# Tuning a minibinder against a DUF371 protein

The binder covered a surface of strands and loops, rich in arginines and dotted with nonpolar side chains, on the DUF371 domain-containing protein from Candidatus Bathyarchaeota. All structures and binding outcomes here were computed predictions, not measurements.

Target: MRLVETFRALGHPNIRASHATTLMVTREPELTPRGDCVVAVSAEKGPRDIDSRAKEAIRSPDARVSLILEAGGLAFEAAGRGDPGLTLNHPTDMVARRSRYVCDRTLMIGADKAARDIEPNLLRLLQSSACIVKITLVVET

Starting binder, 63 residues: NPSERPSYSREDLDDLIASAERIGLTELAAEGRRRAAQGLTDAEIDELAERIENAMLDAGRPQ

In silico complex, binder last:
């Protein structure tokens, strides 16, 4: 089974995307440079807003989860696993984690990439509040 | 039992400590280095890495 949903987010001049173990997409519009896990802001969805069938699939023990960011003809994909313990109820913050840590923000665990893996050309695009980012969530079971 | 399945490696912890220092969480980074120098079990690595990682997730919000 393969479920796909898309939503939009924006870049931000303070995106640094230097975090080694996570990346975050958030509905919040404001960001200081200390938020080095954040790769997109002003997102239309947080975890709470994910389609209910996708949430159920993500909680499956064999779920594979991908988060794809596209801007300016460039793309970045982080892929990991779901987990039965994922609440997917956080109102704003959607986090891919390289670790197996689960909390209300966690979208996927065991991710193959973190924020620092975004290549420089895409990062430069993300550093503008005028940049429209297409976010695609893919869940496969 | 979650304690039998570590969430973070020592390398993950070291990366998190360095990242915390770079963004100005200097007291937390110093504590992390001090504890890591004493040798850590897998459970202690998980606890420390989790605390540092989660503090960093909130660091980008305006005060």
């Amino acid at each position: 089974m393969r479920l796909v949903e898309t939503f939009r987010a924006l870049g931000h001049p303070n995106i640094r995307a230097s975090h080694a173990t996570t990346l975050m997409v958030t509905r919040e519009p404001e960001l200081t440079p200390r938020g080095d896990c954040v790769v997109a802001v002003s997102a239309e969805k947080g975890p709470r807003d994910i389609d209910s069938r996708a949430k159920e699939a993500i909680r499956s023990p064999d779920a594979r989860v991908s988060l794809i960011l596209e801007a300016g003809g460039l793309a970045f994909e982080a892929a990991g696993r779901g987990d039965p313990g994922l609440t997917l109820n956080h109102p704003t913050d959607m986090v891919a984690r390289r670790s197996r840590y689960v909390c209300d923000r966690t979208l996927m665990i065991g991710a193959d990439k973190a924020a620092r893996d975004i290549e420089p050309n895409l990062l430069r695009l993300l550093q503008s509040s005028a940049c429209i980012v297409k976010i695609t969530l893919v869940v496969e079971t | 039992n979650p304690s039998e399945r570590p969430s973070y490696s020592r390398e993950d912890l070291d990366d998190l400590i360095a990242s915390a220092e770079r963004i100005g969480l200097t007291e937390l980074a110093a504590e992390g280095r001090r504890r890591a120098a004493q040798g850590l079990t897998d459970a202690e690595i998980d606890e420390l890495a989790e605390r540092i990682e989660n503090a960093m997730l909130d660091a980008g919000r305006p005060q």

The binder met this surface with helices 1 and 3 and both terminal loops. Each step mutated the current lead, the best design so far, and only predicted improvements were carried forward.

## Step 1: G24→L

Versus the starting design, G24→L was predicted to bind worse. This loop glycine had only grazed target R34, whereas leucine made a backbone hydrogen bond to it. The contacts did not explain the loss; perhaps the loop needed glycine's flexibility.

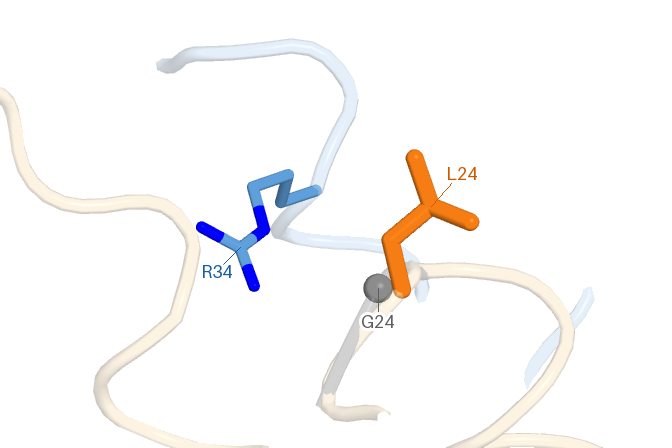
G24→L beside target R34, with the old side chain gray, the new one orange and target residues blue. Here and below, any dashes link polar atoms that lie close in one sampled model; a bond that most other predictions lack is treated as absent in the text.

## Step 2: M56→T

The modeled interaction between the target and the M56→T variant benefited, making it the current lead. In helix 3, methionine had rested against target H19, while threonine hydrogen-bonded to it. A short hydroxyl-bearing side chain probably suited the polar histidine ring better.

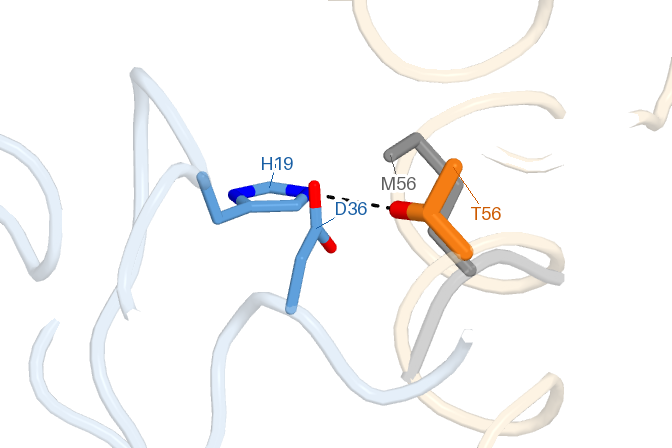
M56→T with target H19 and D36.

## Step 3: L57→Y

L57→Y, within the binder's helix 3, disfavored predicted binding. Leucine had touched target T22, M24 and C37; tyrosine gave up T22, reached R105 and hydrogen-bonded to R97. Elsewhere, binder D15 lost its salt bridge to target R116, and binder L16 and E53 lost contacts with target T21, suggesting that the larger ring shifted the binder.

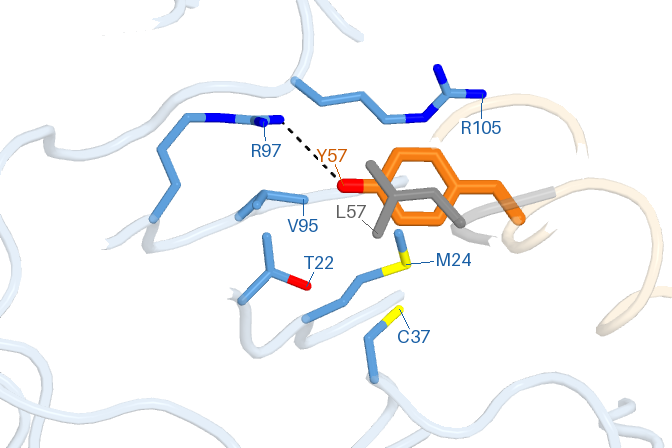
L57→Y among target T22, M24, C37, V95, R97 and R105.

## Step 4: D12→H + L16→Y

When D12→H + L16→Y was introduced, the modeled complex was far weaker. Both helix 1 positions still touched target T21, but binder T56 lost its hydrogen bond to target H19, and binder L57 left target T22 and C37. The added bulk may have unseated helix 3, though neither mutation was tested alone.

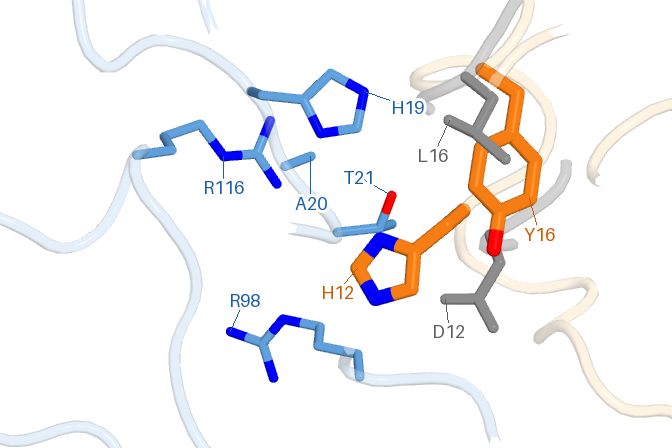
D12→H + L16→Y near target A20, T21, R98 and R116.

## Step 5: E50→N + A59→Y

Versus the current lead, E50→N + A59→Y was predicted to bind about equally well. In helix 3, asparagine stayed against target Y101 but lacked glutamate's hydrogen bond, while tyrosine added a hydrogen bond to alanine's contact with target R34. Loss and gain may have canceled.

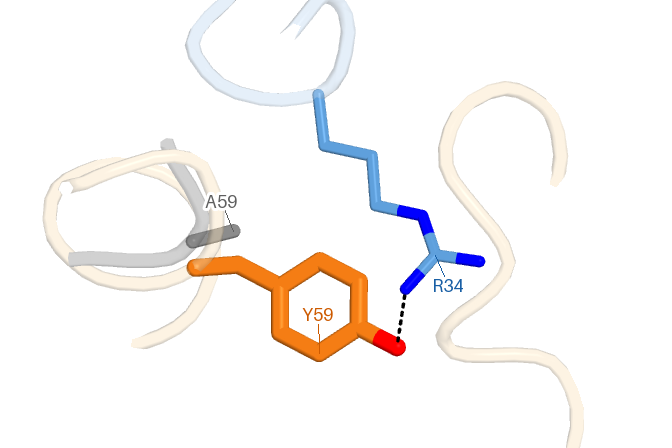
A59→Y beside target R34.

## Step 6: E4→P

The computed interaction between the target and the E4→P variant was essentially unaffected. In the N-terminal loop, glutamate had only brushed target R100, and proline made no lasting contact, so little seemed to be at stake.

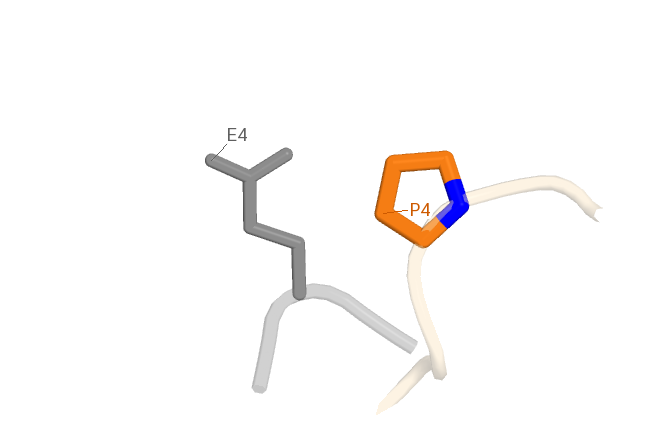
E4→P, with the old binder overlaid on the new pose and no target residue near enough to draw.

## Step 7: L25→Q + E53→D

L25→Q + E53→D strongly disfavored predicted binding. Loop position 25 lost only a marginal contact with target R34. In helix 3, aspartate kept the salt bridge to target R97 but lost glutamate's hydrogen bond to T21 and contact with T22. Binder L57 also came away from target T22, M24 and C37. Shortening the acid was a plausible cause, although the pair was never separated.

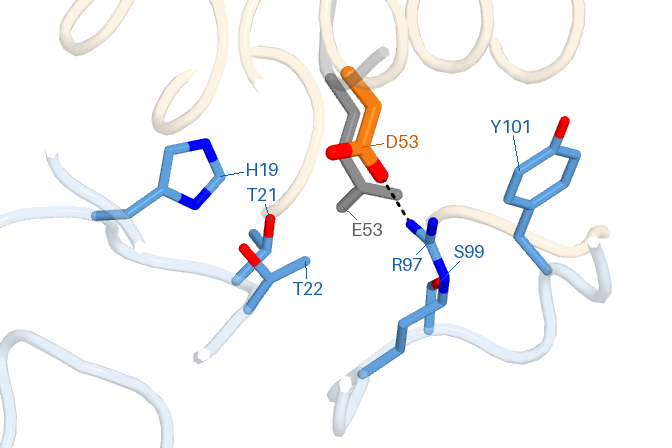
E53→D near target T21, T22, R97 and Y101.

## Step 8: R5→K

With R5→K introduced, the predicted strength of the complex was little different. Both loop residues lay against target R100 and made a backbone hydrogen bond to it, an interaction that needs no particular side chain.

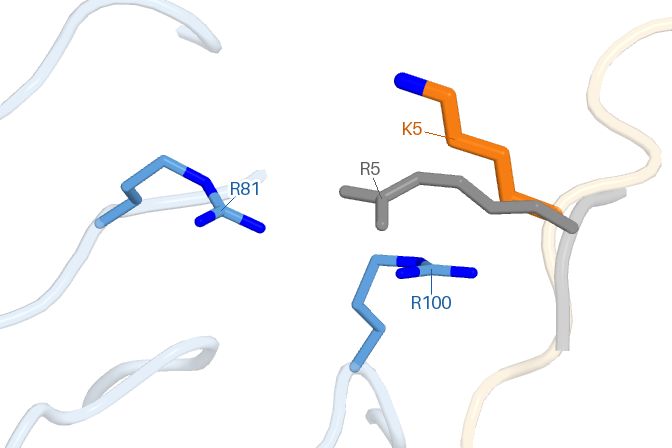
R5→K with target R81 and R100.

## Step 9: P62→I

Compared with the current lead, P62→I was expected to bind about as well. Isoleucine took over proline's contact with target E30, suggesting that either nonpolar side chain could serve in the C-terminal loop.

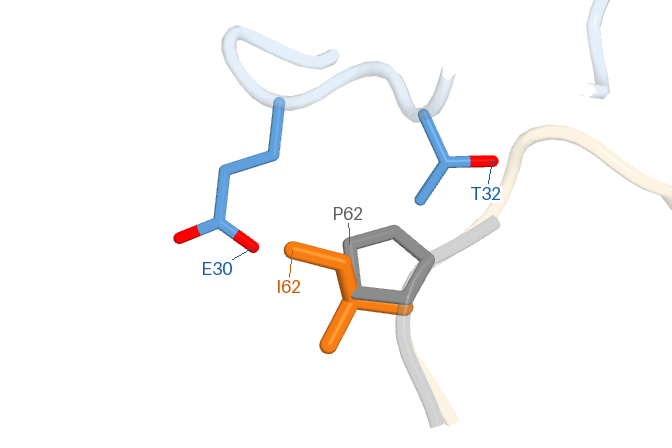
P62→I beside target E30 and T32.

## Step 10: R5→E + G60→W

The predicted interaction with the R5→E + G60→W variant was largely unchanged. Glutamate removed a positive charge near target R100 and kept the backbone hydrogen bond. In the C-terminal loop, tryptophan preserved glycine's backbone bonds to target T32 and spread across M24, T26, E28, L31, G35 and V38. Losses may have offset this new contact, since binder position 5 no longer leaned on target R100, and binder Y8 and E50 lost interactions with target Y101.

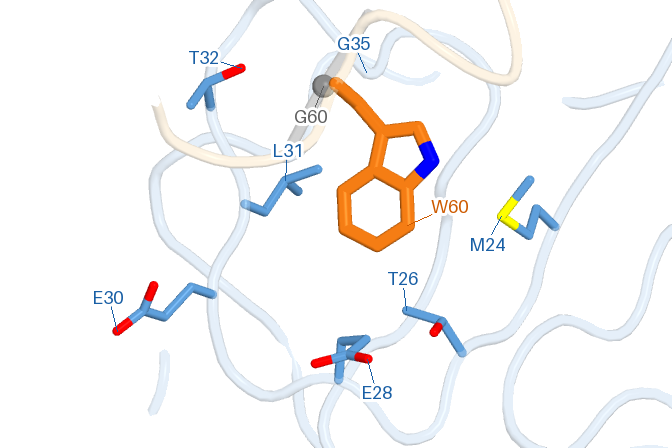
G60→W among target M24, T26, E28, L31, T32 and G35.

## Step 11: Y8→Q

Y8→Q, within the binder's N-terminal loop, disfavored modeled binding. Tyrosine had lain against target S99 and Y101, while glutamine merely skimmed R98. The broad aromatic ring probably supplied a contact surface that a flexible amide could not.

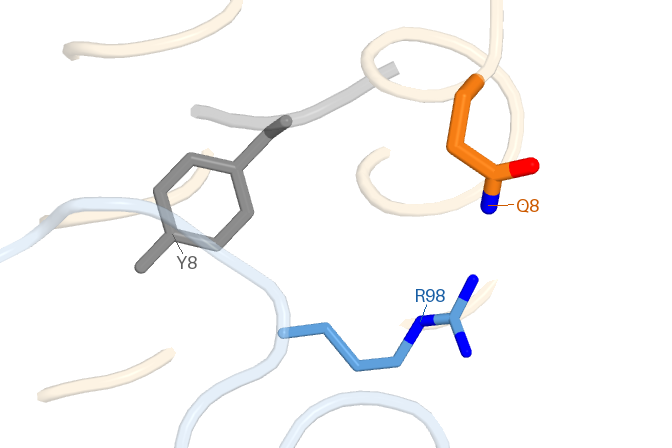
Y8→Q near target R98, with the old binder overlaid on the new pose.

## Step 12: A36→R + G60→F

When A36→R + G60→F was introduced, the predicted complex was tighter, and both mutations joined M56→T in the current lead. Phenylalanine kept the backbone bonds to target T32 and settled among M24, T26, E28, L31, V38 and D93, a partly hydrophobic patch that glycine had no side chain to reach. Position 36, in helix 2, had no steady target contact before or after. The ring was thus the likelier contributor, but no variant isolated it.

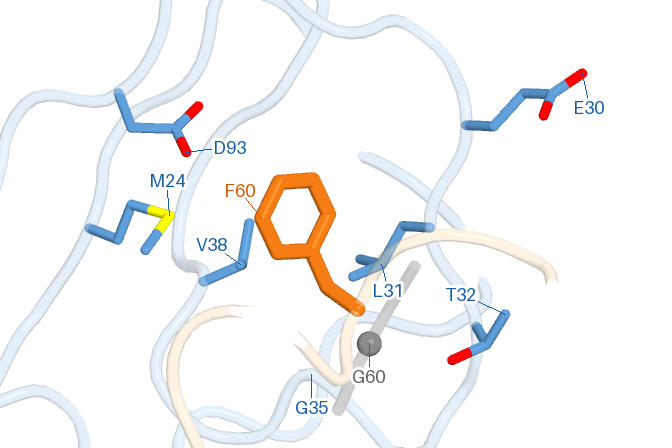
G60→F among target M24, L31, T32, V38 and D93.

## Step 13: S3→Y

Versus the current lead, S3→Y had about the same predicted binding. Serine and tyrosine alike made only glancing contact with target R100 from the N-terminal loop, so the ring apparently found nothing to grip.

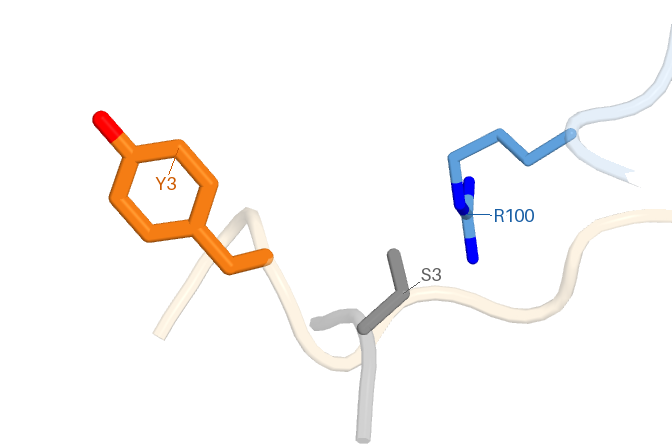
S3→Y beside target R100.

## Step 14: N54→E

The computed interaction with the target benefited from N54→E, which entered the current lead. In helix 3, asparagine had hydrogen-bonded to target R97; glutamate formed salt bridges with both R97 and R105 while staying against Y101. A negative charge appeared to suit this pair of arginines.

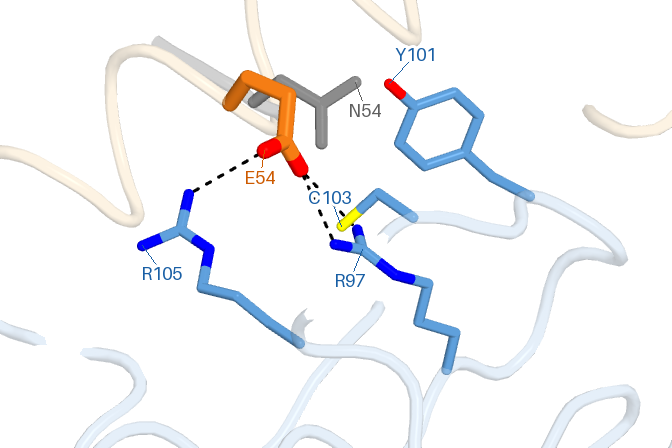
N54→E with target R97, Y101, C103 and R105.

## Step 15: E54→A + L57→D

E54→A + L57→D, within helix 3, had a roughly neutral influence on predicted binding. Alanine still touched target Y101 but lost both salt bridges. Aspartate kept leucine's contacts with target M24 and R105, lost T22, C37 and V95, and formed its own salt bridge with R97. The relocated charge may have compensated for the losses.

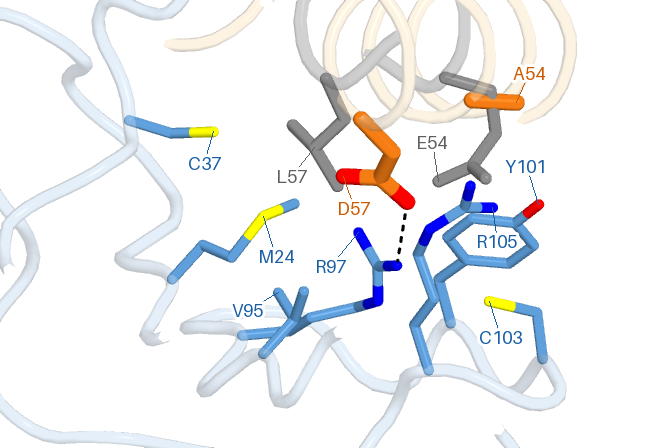
E54→A + L57→D among target M24, C37, V95, R97, Y101 and R105.

## Step 16: E54→Q

When E54→Q was introduced, the modeled complex was weaker. Glutamine remained against target Y101, but a hydrogen bond to R97 replaced the salt bridges to R97 and R105. Because the two side chains are nearly the same size, the comparison pointed to charge as the useful property.

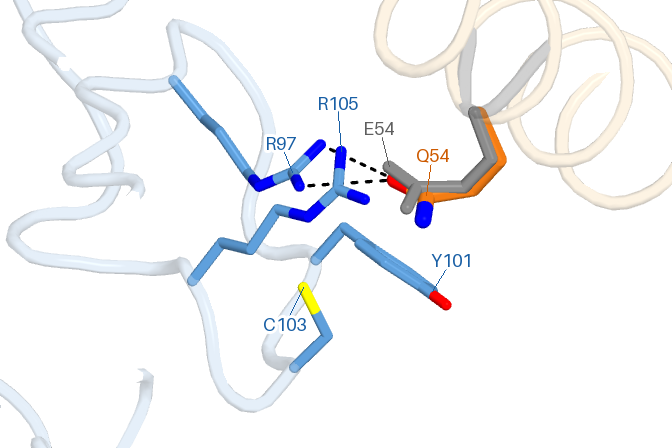
E54→Q with target R97, Y101, C103 and R105.

## The final design and the target's preferences

The best design carried A36→R + N54→E + M56→T + G60→F. It was predicted to bind far better than the start, with a confidently modeled interface.

Final binder: NPSERPSYSREDLDDLIASAERIGLTELAAEGRRRRAQGLTDAEIDELAERIEEATLDAFRPQ

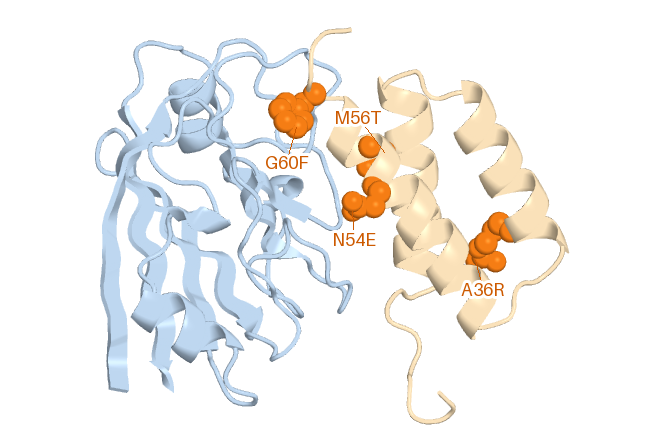
The final complex, with the target pale blue, the binder pale orange and side chains that differ from the start as orange spheres.

The predictions favored an acidic helix 3, with binder E53, E54 and D58 facing target R97 and R105, and a small hydrogen-bonding residue at binder position 56 for target H19. Around target M24, they favored the binder's nonpolar L57 and F60, the latter tested only alongside A36→R. Aspartate at binder position 57 was tolerated when position 54 became alanine. The binder's aromatic Y8 against target S99 also appeared worth keeping, whereas binder positions 3 to 5 and 62 accepted the substitutions tried.

On the binder, the predictions argued against neutralizing E54 without a replacement acid nearby, removing the Y8 ring, enlarging L57 to tyrosine or replacing G24 with leucine. They most strongly disfavored two paired changes: adding bulk at positions 12 and 16, and shortening E53 alongside L25→Q. Both pulled binder L57 away from target T22 and C37.